User: A phenylalanine sits among other aromatic side chains on a helical face of my target, a ubiquinol-cytochrome c chaperone domain-containing protein from Alphaproteobacteria.

The target sequence: MSKYIKQINTQEEILYNNILLLSRNKLFYTKFDLIDTFQNRILLIFIHISFIFIKIKQDNKDQMYKIFYQKMFDLIFNNIESNMREIGYGDSVINKNMRFLTKIFYNILLNCEKYKEMKVTAKNIFFNKYLEQNNIKNINNNKGIIEYFNEYVAFCFDLGSDSVLKGELKFNYK

My starting minibinder, 63 residues long: NEADRRELERVARQVREAIDIDDALDDDPDATGAEDAANARRLYYLARELFVLVFSTGYVPGV

The predicted pose of the binder on its target:
Amino acid sequence: MSKYIKQINTQEEILYNNILLLSRNKLFYTKFDLIDTFQNRILLIFIHISFIFIKIKQDNKDQMYKIFYQKMFDLIFNNIESNMREIGYGDSVINKNMRFLTKIFYNILLNCEKYKEMKVTAKNIFFNKYLEQNNIKNINNNKGIIEYFNEYVAFCFDLGSDSVLKGELKFNYK
Amino acid sequence: NEADRRELERVARQVREAIDIDDALDDDPDATGAEDAANARRLYYLARELFVLVFSTGYVPGV
């Protein structure tokens, strides 16, 4: 086995990988009726990481986190670009998608900032706007997704900022 | 503080302007791949700057 496979990831990479694992949970597609698309996968990453950034922001106002935010932003978008190239997208399509996703990330962040103050109806509107779902079965309009992210937000609120910056996310949705 | 809010709003306006340029480039049949790439790079760094300002200052743009 090559030693290059065992290299230690940075704290930012550890955090990103854990966000990726959370965002790739099959329950989003099997229980919460999301369509498994490239865009939905990215927007789930945006929502998960947005709550982490909001938690860090609440705990401090220090400019040394500017570098952390820059590194996380670059890591997210470099991975998205790499995935589009692996799928076979050309430069023009990639540039168009990167601009679109940048705008969407900003809007998702603004909504996540207000999420705890949203009523259930506003949360439904938020998830319907950004996450594409299969035809509705009529029983639970985003109820599962809302319960998931309510628990996730509470989990993030209880984290220590040092644990977050080290990438220590042990969230388990039941 | 008010200085941080003004800087954040300035960068937010620049992001909006870069998005408007992207929309115009998408509609322009004569636009080149180099023009698309240059504006995409400009938008990326402006959006990253806005992102950092939101999280380091605690303000959210009104636009």
């Amino acid at each position: 086995m090559s030693k290059y496979i065992k290299q230690i990831n940075t704290q930012e990479e550890i955090l990103y990988n854990n966000i990726l694992l959370l965002s790739r949970n099959k329950l989003f597609y099997t229980k919460f009726d999301l369509i498994d698309t490239f865009q939905n996968r990215i927007l789930l990453i945006f929502i998960h990481i947005s709550f982490i950034f909001i938690k860090i922001k609440q705990d401090n106002k220090d400019q040394m986190y500017k570098i952390f935010y820059q590194k996380m932003f670059d890591l997210i978008f470099n991975n998205i670009e790499s995935n589009m190239r692996e799928i076979g997208y050309g430069d023009s399509v990639i540039n168009k998608n990167m601009r679109f996703l940048t705008k969407i990330f900003y809007n998702i962040l603004l909504n996540c900032e207000k999420y705890k103050e949203m009523k259930v109806t506003a949360k439904n509107i938020f998830f319907n706007k950004y996450l594409e779902q299969n035809n509705i079965k009529n029983i639970n309009n985003n109820k599962g997704i809302i319960e998931y992210f309510n628990e996730y937000v509470a989990f993030c609120f209880d984290l220590g900022s040092d644990s977050v910056l080290k990438g220590e996310l042990k969230f388990n949705y039941k | 503080n008010e200085a941080d809010r003004r800087e954040l709003e300035r960068v937010a306006r620049q992001v909006r302007e870069a998005i408007d340029i992207d929309d115009a480039l998408d509609d322009d049949p004569d636009a080149t791949g180099a023009e698309d790439a240059a504006n995409a790079r400009r938008l990326y760094y402006l959006a990253r700057e806005l992102f950092v300002l939101v999280f380091s200052t605690g303000y959210v743009p009104g636009v």

How do they meet?

Model: Every structure and change in binding here is computed, not measured. That phenylalanine is the target's F73, and the binder's second helix lays Y44, R48 and F51 against it. Acidic residues in the binder's first helix pair with the target's R99. Each round compares a variant with the incumbent, the best design so far.

User: What is the predicted effect on binding of D26W with A40W?

Model: None, so the incumbent stays. In the first helix, position 26 trades a salt bridge with the target's R99 for packing against K96. In the second, position 40 keeps its contact with the target's R99 and shifts from N95 to M98. The new packing may simply offset the lost charge pair.

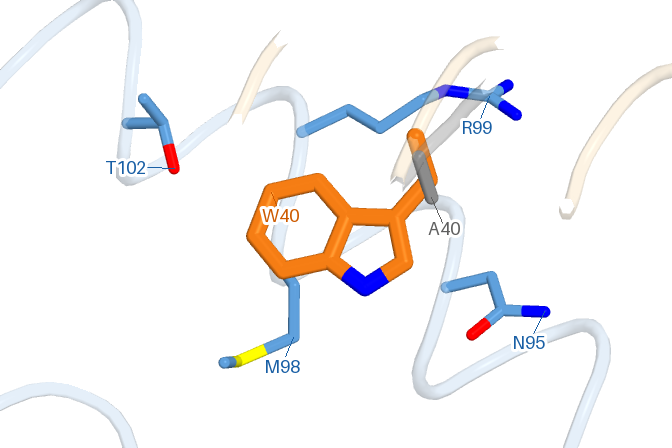
A40W, with the old side chain in gray, the new one in orange, and target residues N95, M98, R99 and T102 in blue. These views use one predicted model apiece and draw its polar contacts as dashes; the text goes by what most predictions agree on, which may be fewer bonds.

User: Does Y44H improve complementarity at the interface?

Model: No, predicted binding worsens, and tyrosine stays. It rests against the target's F73 and F77 and hydrogen-bonds to D74. The histidine variant cannot be placed reliably, so its contacts offer no explanation.

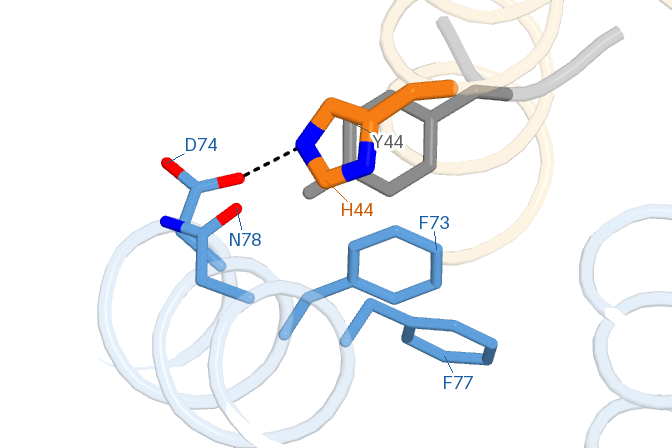
Y44H beside target residues F73, D74, F77 and N78.

User: Does a variant with R48W and F51W bind more tightly than the incumbent?

Model: No, binding is predicted to be weaker, and both are dropped. R48 lies along the target's Q70 and F73 and forms a salt bridge with D74, while the binder's F51 nestles among F53, Y69, F73, F105 and L109. Lost charge or excess bulk could be responsible, but the variant's geometry is uncertain and neither mutation is tested alone.

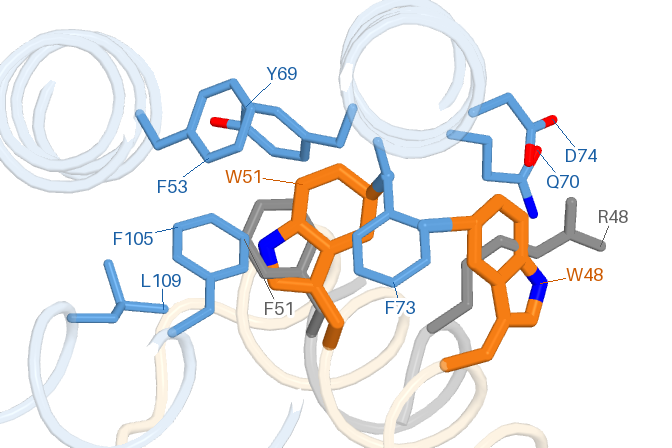
F51W and R48W with target residues F53, Y69, Q70, F73, D74, F105 and L109.

User: Is binding gained or reduced with I19Y and Y44R?

Model: Neither, by prediction, so the incumbent stands. In the first helix, Y19 touches the target's K103 as isoleucine does. R44 leaves the target's F73 and D74 but keeps F77, and adds packing against M98, a hydrogen bond to N78 and a salt bridge with E81. The binder's V63 also reaches the target's Y106. It looks like an even exchange.

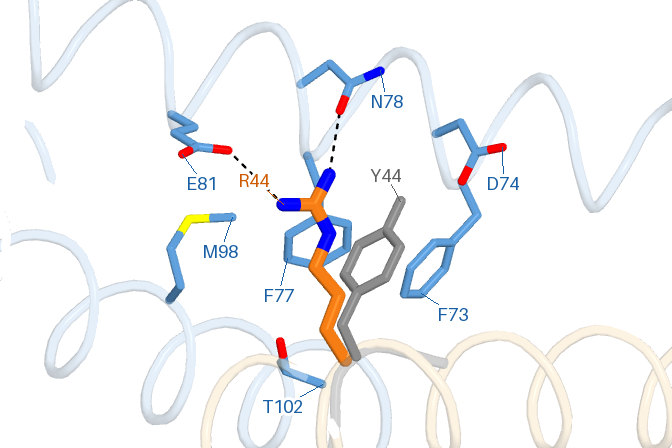
Y44R among target residues F73, D74, F77, N78, E81 and M98.

User: Does the F55M variant bind more tightly or more loosely?

Model: Far more tightly, as modelled, and it becomes the incumbent. Near the end of the second helix, phenylalanine contacts the target's F53, I54, K57, Y69 and L109. Methionine keeps all but I54. The gain therefore probably reflects fit: a slim, flexible hydrophobic chain can settle where a rigid ring is cramped.

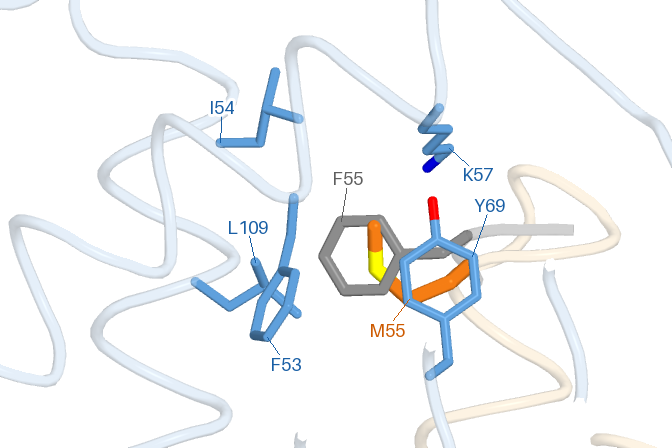
F55M with target residues F53, I54, K57, Y69 and L109.

User: What happens when the binder carries G58E?

Model: Binding is expected to stay level, so glycine remains. This loop residue only grazes the target's K57, and glutamate finds no lasting partner despite that nearby positive charge. The binder's T57 gains a backbone hydrogen bond to K57, without evident benefit.

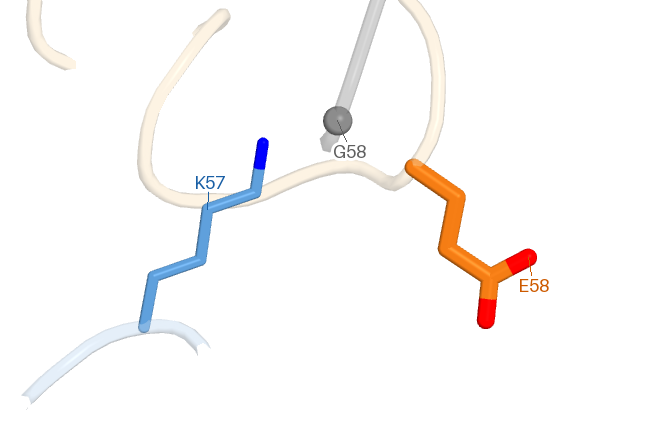
G58E near target residue K57.

User: Give me a verdict on the predicted effect of Y44H, now alongside M55.

Model: None, and tyrosine is retained. Histidine keeps the contact with the target's F73 and the hydrogen bond to D74, and leans on D74 in place of F77. The same mutation ranks worse in the starting design, so its effect seems to depend on the rest of the binder.

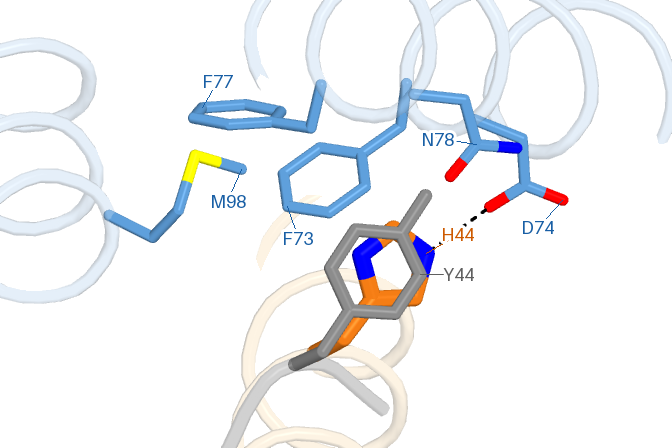
Y44H with target residues F73, D74, F77, N78 and M98.

User: Does A40G make the interface more complementary?

Model: No, computed binding is unchanged, and alanine stays. In the incumbent its methyl group touches the target's N95, whereas glycine merely brushes R99. Removing the side chain costs nothing evident, which suggests that this part of the second helix contributes little.

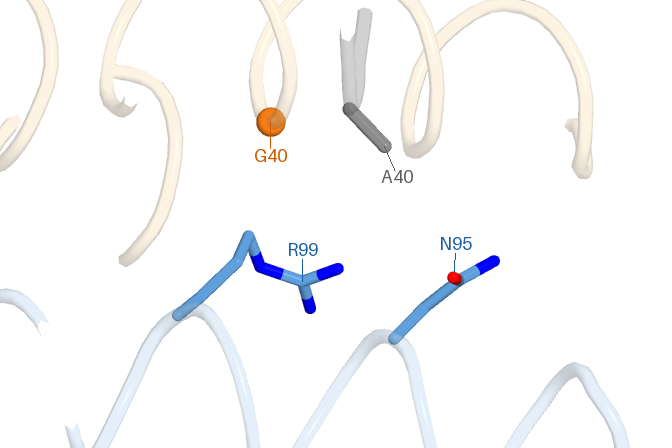
A40G beside target residues N95 and R99.

User: Does the Y44F variant hold the target more tightly than the incumbent?

Model: No, predicted binding is weaker, so it is set aside. Phenylalanine lies against the target's F73, D74 and F77 but lacks the hydroxyl that bonds to D74. The variant containing R44 gives up that bond and stays level, so the trouble may be a wholly nonpolar ring pressed against the acid without offering it a partner.

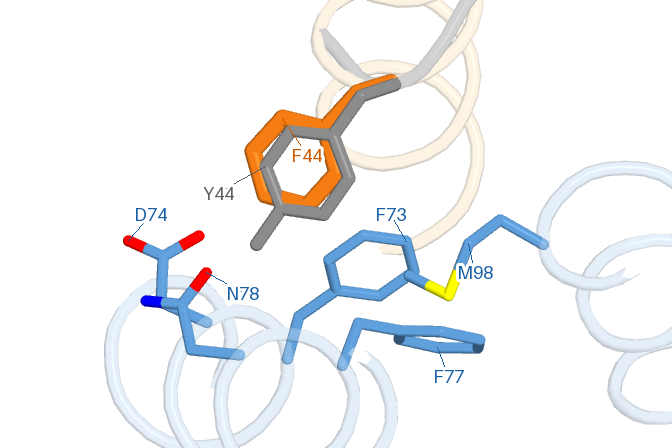
Y44F with target residues F73, D74, F77, N78 and M98.

User: With L43R and R48L together, is binding gained or reduced?

Model: Greatly reduced, in the prediction, and neither is kept. Both sit in the second helix. L43 rests against the target's R99, and arginine there brings two positive charges together. L48 still touches the target's Q70 and F73 but loses the salt bridge with D74, and the binder's V52 slips off the target's Y69. Either charge change could hurt, and this round cannot separate them.

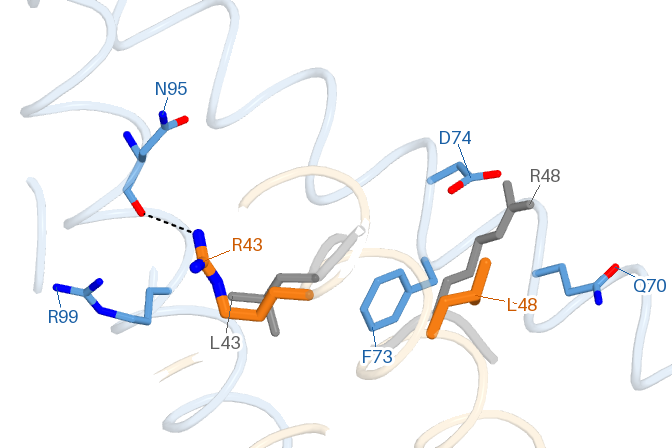
R48L and L43R with target residues Q70, F73, D74, N95 and R99.

User: Is binding tighter or looser with P61V?

Model: Tighter, as computed, so V61 joins M55 in the incumbent. Going into this round, the loop proline has no persistent contact with the target. Valine makes a backbone hydrogen bond to the target's Y106, and the binder's V54 and V63 close against that same ring. Replacing proline frees a backbone NH and relaxes the chain, which plausibly lets the loop settle around the tyrosine.

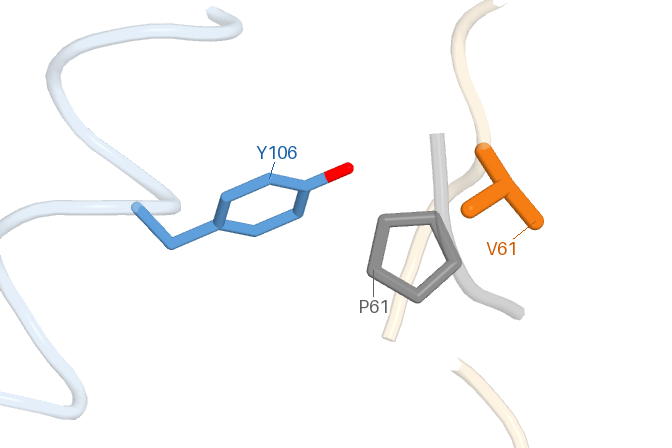
P61V next to target residue Y106.

User: What does M55W do to binding?

Model: It is predicted to deteriorate sharply, and methionine stays. Tryptophan touches the target's F53, K57, Y69 and L109, as methionine does, and adds I54 and E113, but the binder's V54 loses a backbone hydrogen bond to K57. The large ring probably wedges the helix end out of place. Both aromatic residues here reach more of the target than methionine, yet rank far below it.

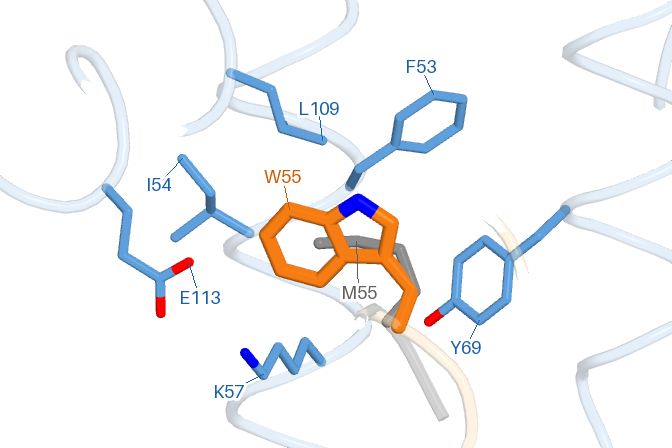
M55W among target residues F53, I54, K57, Y69, L109 and E113.

User: Sum up the predicted consequence of V52F.

Model: Decline, so valine is kept. From the second helix it fits against the target's K66, Y69 and Q70, while phenylalanine reaches only K66. The ring seems too large for the niche that the short, branched side chain occupies.

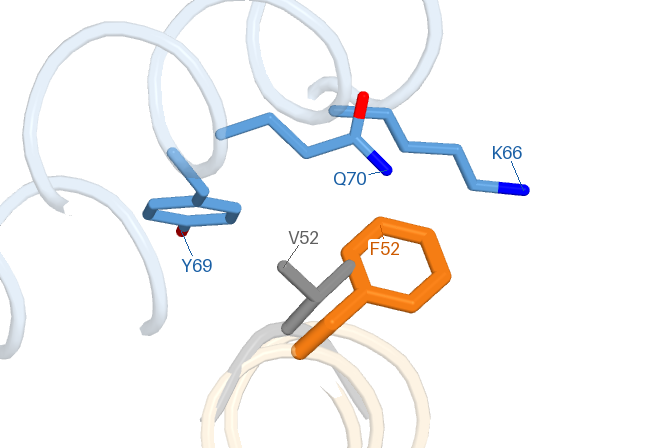
V52F with target residues K66, Y69 and Q70.

User: Does L8V improve the fit to the target?

Model: Predicted binding does improve, and V8 enters the incumbent. The contacts do not explain why. Neither side chain at this first-helix position engages the target consistently, and the binder's V54 loses its backbone hydrogen bond to the target's K57. An indirect effect on how the binder's helices sit together is possible.

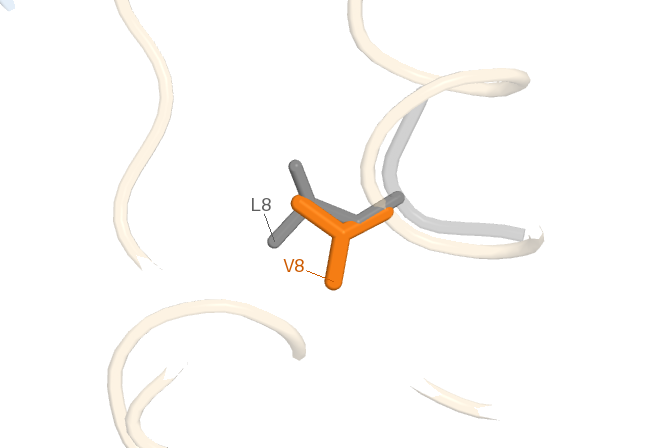
L8V, with no target residue near enough to be drawn.

User: Does adding D22L and D36I give tighter binding than the incumbent's?

Model: Yes, modelled binding is tighter, and both are carried forward. In the first helix, position 22 gives up salt bridges with the target's R99 and K103 but still lies against R99. In the second, position 36 gives up bridges with the target's K96 and R99 and only skims N95. The binder's D23 now pairs with R99, its D26 meets K96 and its A47 meets F73, while its A40, Y44 and R48 each shed some packing. Perhaps this basic patch needs fewer acids and welcomes a nonpolar neighbor, though neither mutation can be credited alone.

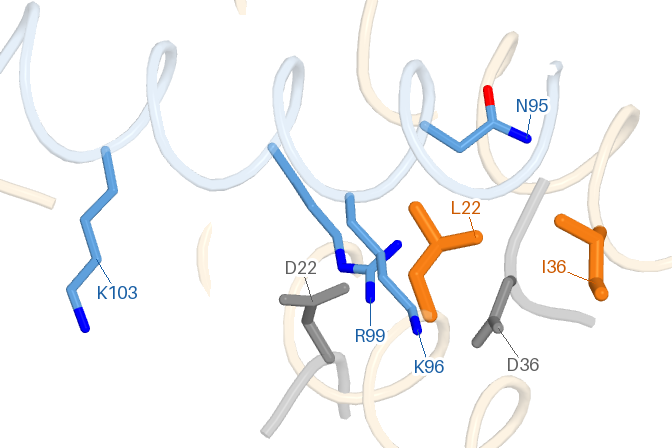
D22L and D36I with target residues N95, K96, R99 and K103.

User: Does A47I gain binding or reduce it?

Model: Neither, by prediction, so alanine remains. From the middle of the second helix, it touches the target's F73 and makes a backbone hydrogen bond to Y106. Isoleucine keeps F73 and reaches the target's T102 and K103, but binder positions 47 and 51 lose their bonds to Y106, and the binder's D23 loses its bridge to R99. Extra packing and lost polar contacts appear to cancel.

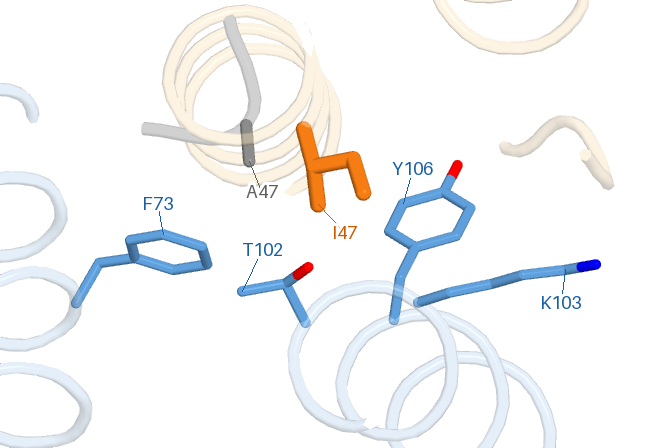
A47I with target residues F73, T102, K103 and Y106.

User: Tell me whether the I19R variant binds more tightly or more loosely.

Model: It is expected to bind about as well, so the incumbent holds. Isoleucine makes only glancing contact with the target's R99 and K103. Arginine lies against both, but puts its positive charge near that of K103. Some packing is gained along the second helix, while the binder's A47 and F51 lose their backbone hydrogen bonds to the target's Y106. These costs may absorb any benefit from closer contact.

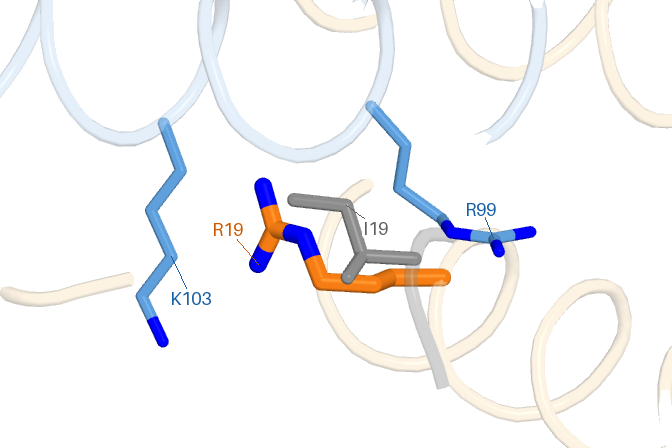
I19R beside target residues R99 and K103.

User: What happens to binding with Y44N?

Model: It stays level in the prediction, and tyrosine is kept. Tyrosine rests on the target's F73 and D74 and hydrogen-bonds to D74, whereas asparagine scarcely reaches F73. The binder's R48 and V52 gain packing against the target's D74 and Q70, respectively, which may compensate. Neither the ring nor its hydrogen bond seems essential in this design.

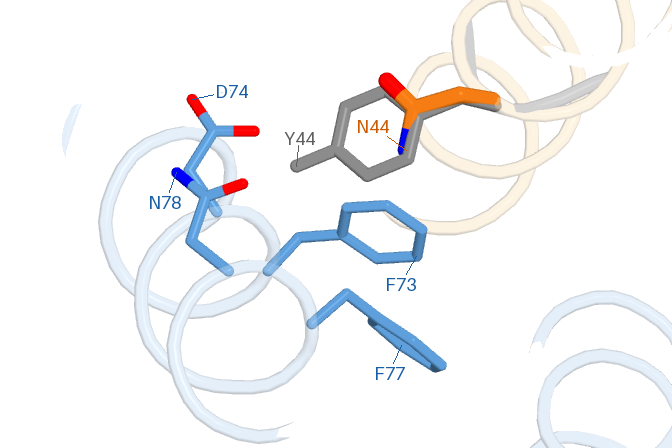
Y44N with target residues F73, D74, F77 and N78.

User: Which design ranks highest overall?

Model: The one carrying L8V, D22L, D36I, F55M and P61V. It is predicted to bind far better than the start, with a confidently modelled interface.

Its sequence: NEADRREVERVARQVREAIDILDALDDDPDATGAEIAANARRLYYLARELFVLVMSTGYVVGV

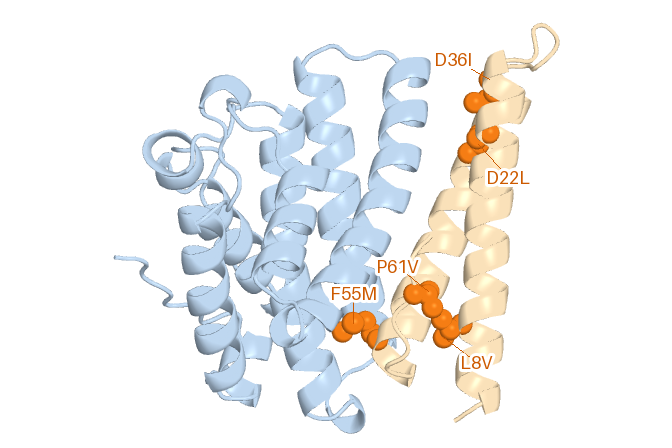
The whole final complex, with the target in pale blue, the binder in pale orange, and side chains that differ from the start as orange spheres.

User: What does this target want from a binder?

Model: The predictions favor a helix whose hydrophobic side chains are sized to the target's aromatic face. The binder's F51 sits among the target's F53, Y69, F73 and F105, with a compact valine at 52 and a flexible methionine at 55 beside it. Arginine at 48 supplies a salt bridge to the target's D74, and both paired mutations that remove it rank lower. Position 44 suits tyrosine and, in some backgrounds, accepts other side chains capable of hydrogen bonding.

Around the target's R99, the favored arrangement mixes the binder's nonpolar L22 and L43 with its acidic D23 and D26. In the loop, valine is preferred to proline at 61, while the binder's V60 covers the target's L109 and L110, and its V63 joins L50 against the target's Y106. Valine at 8 is also favored, for reasons the interface does not reveal.

The predictions argue against aromatic bulk at 52 or 55 and phenylalanine at 44. Tryptophan at 51 and a positive charge at 43 are suspect too, though each appears only with a second mutation. On this surface, a side chain that fits appears to matter more than one that touches many residues.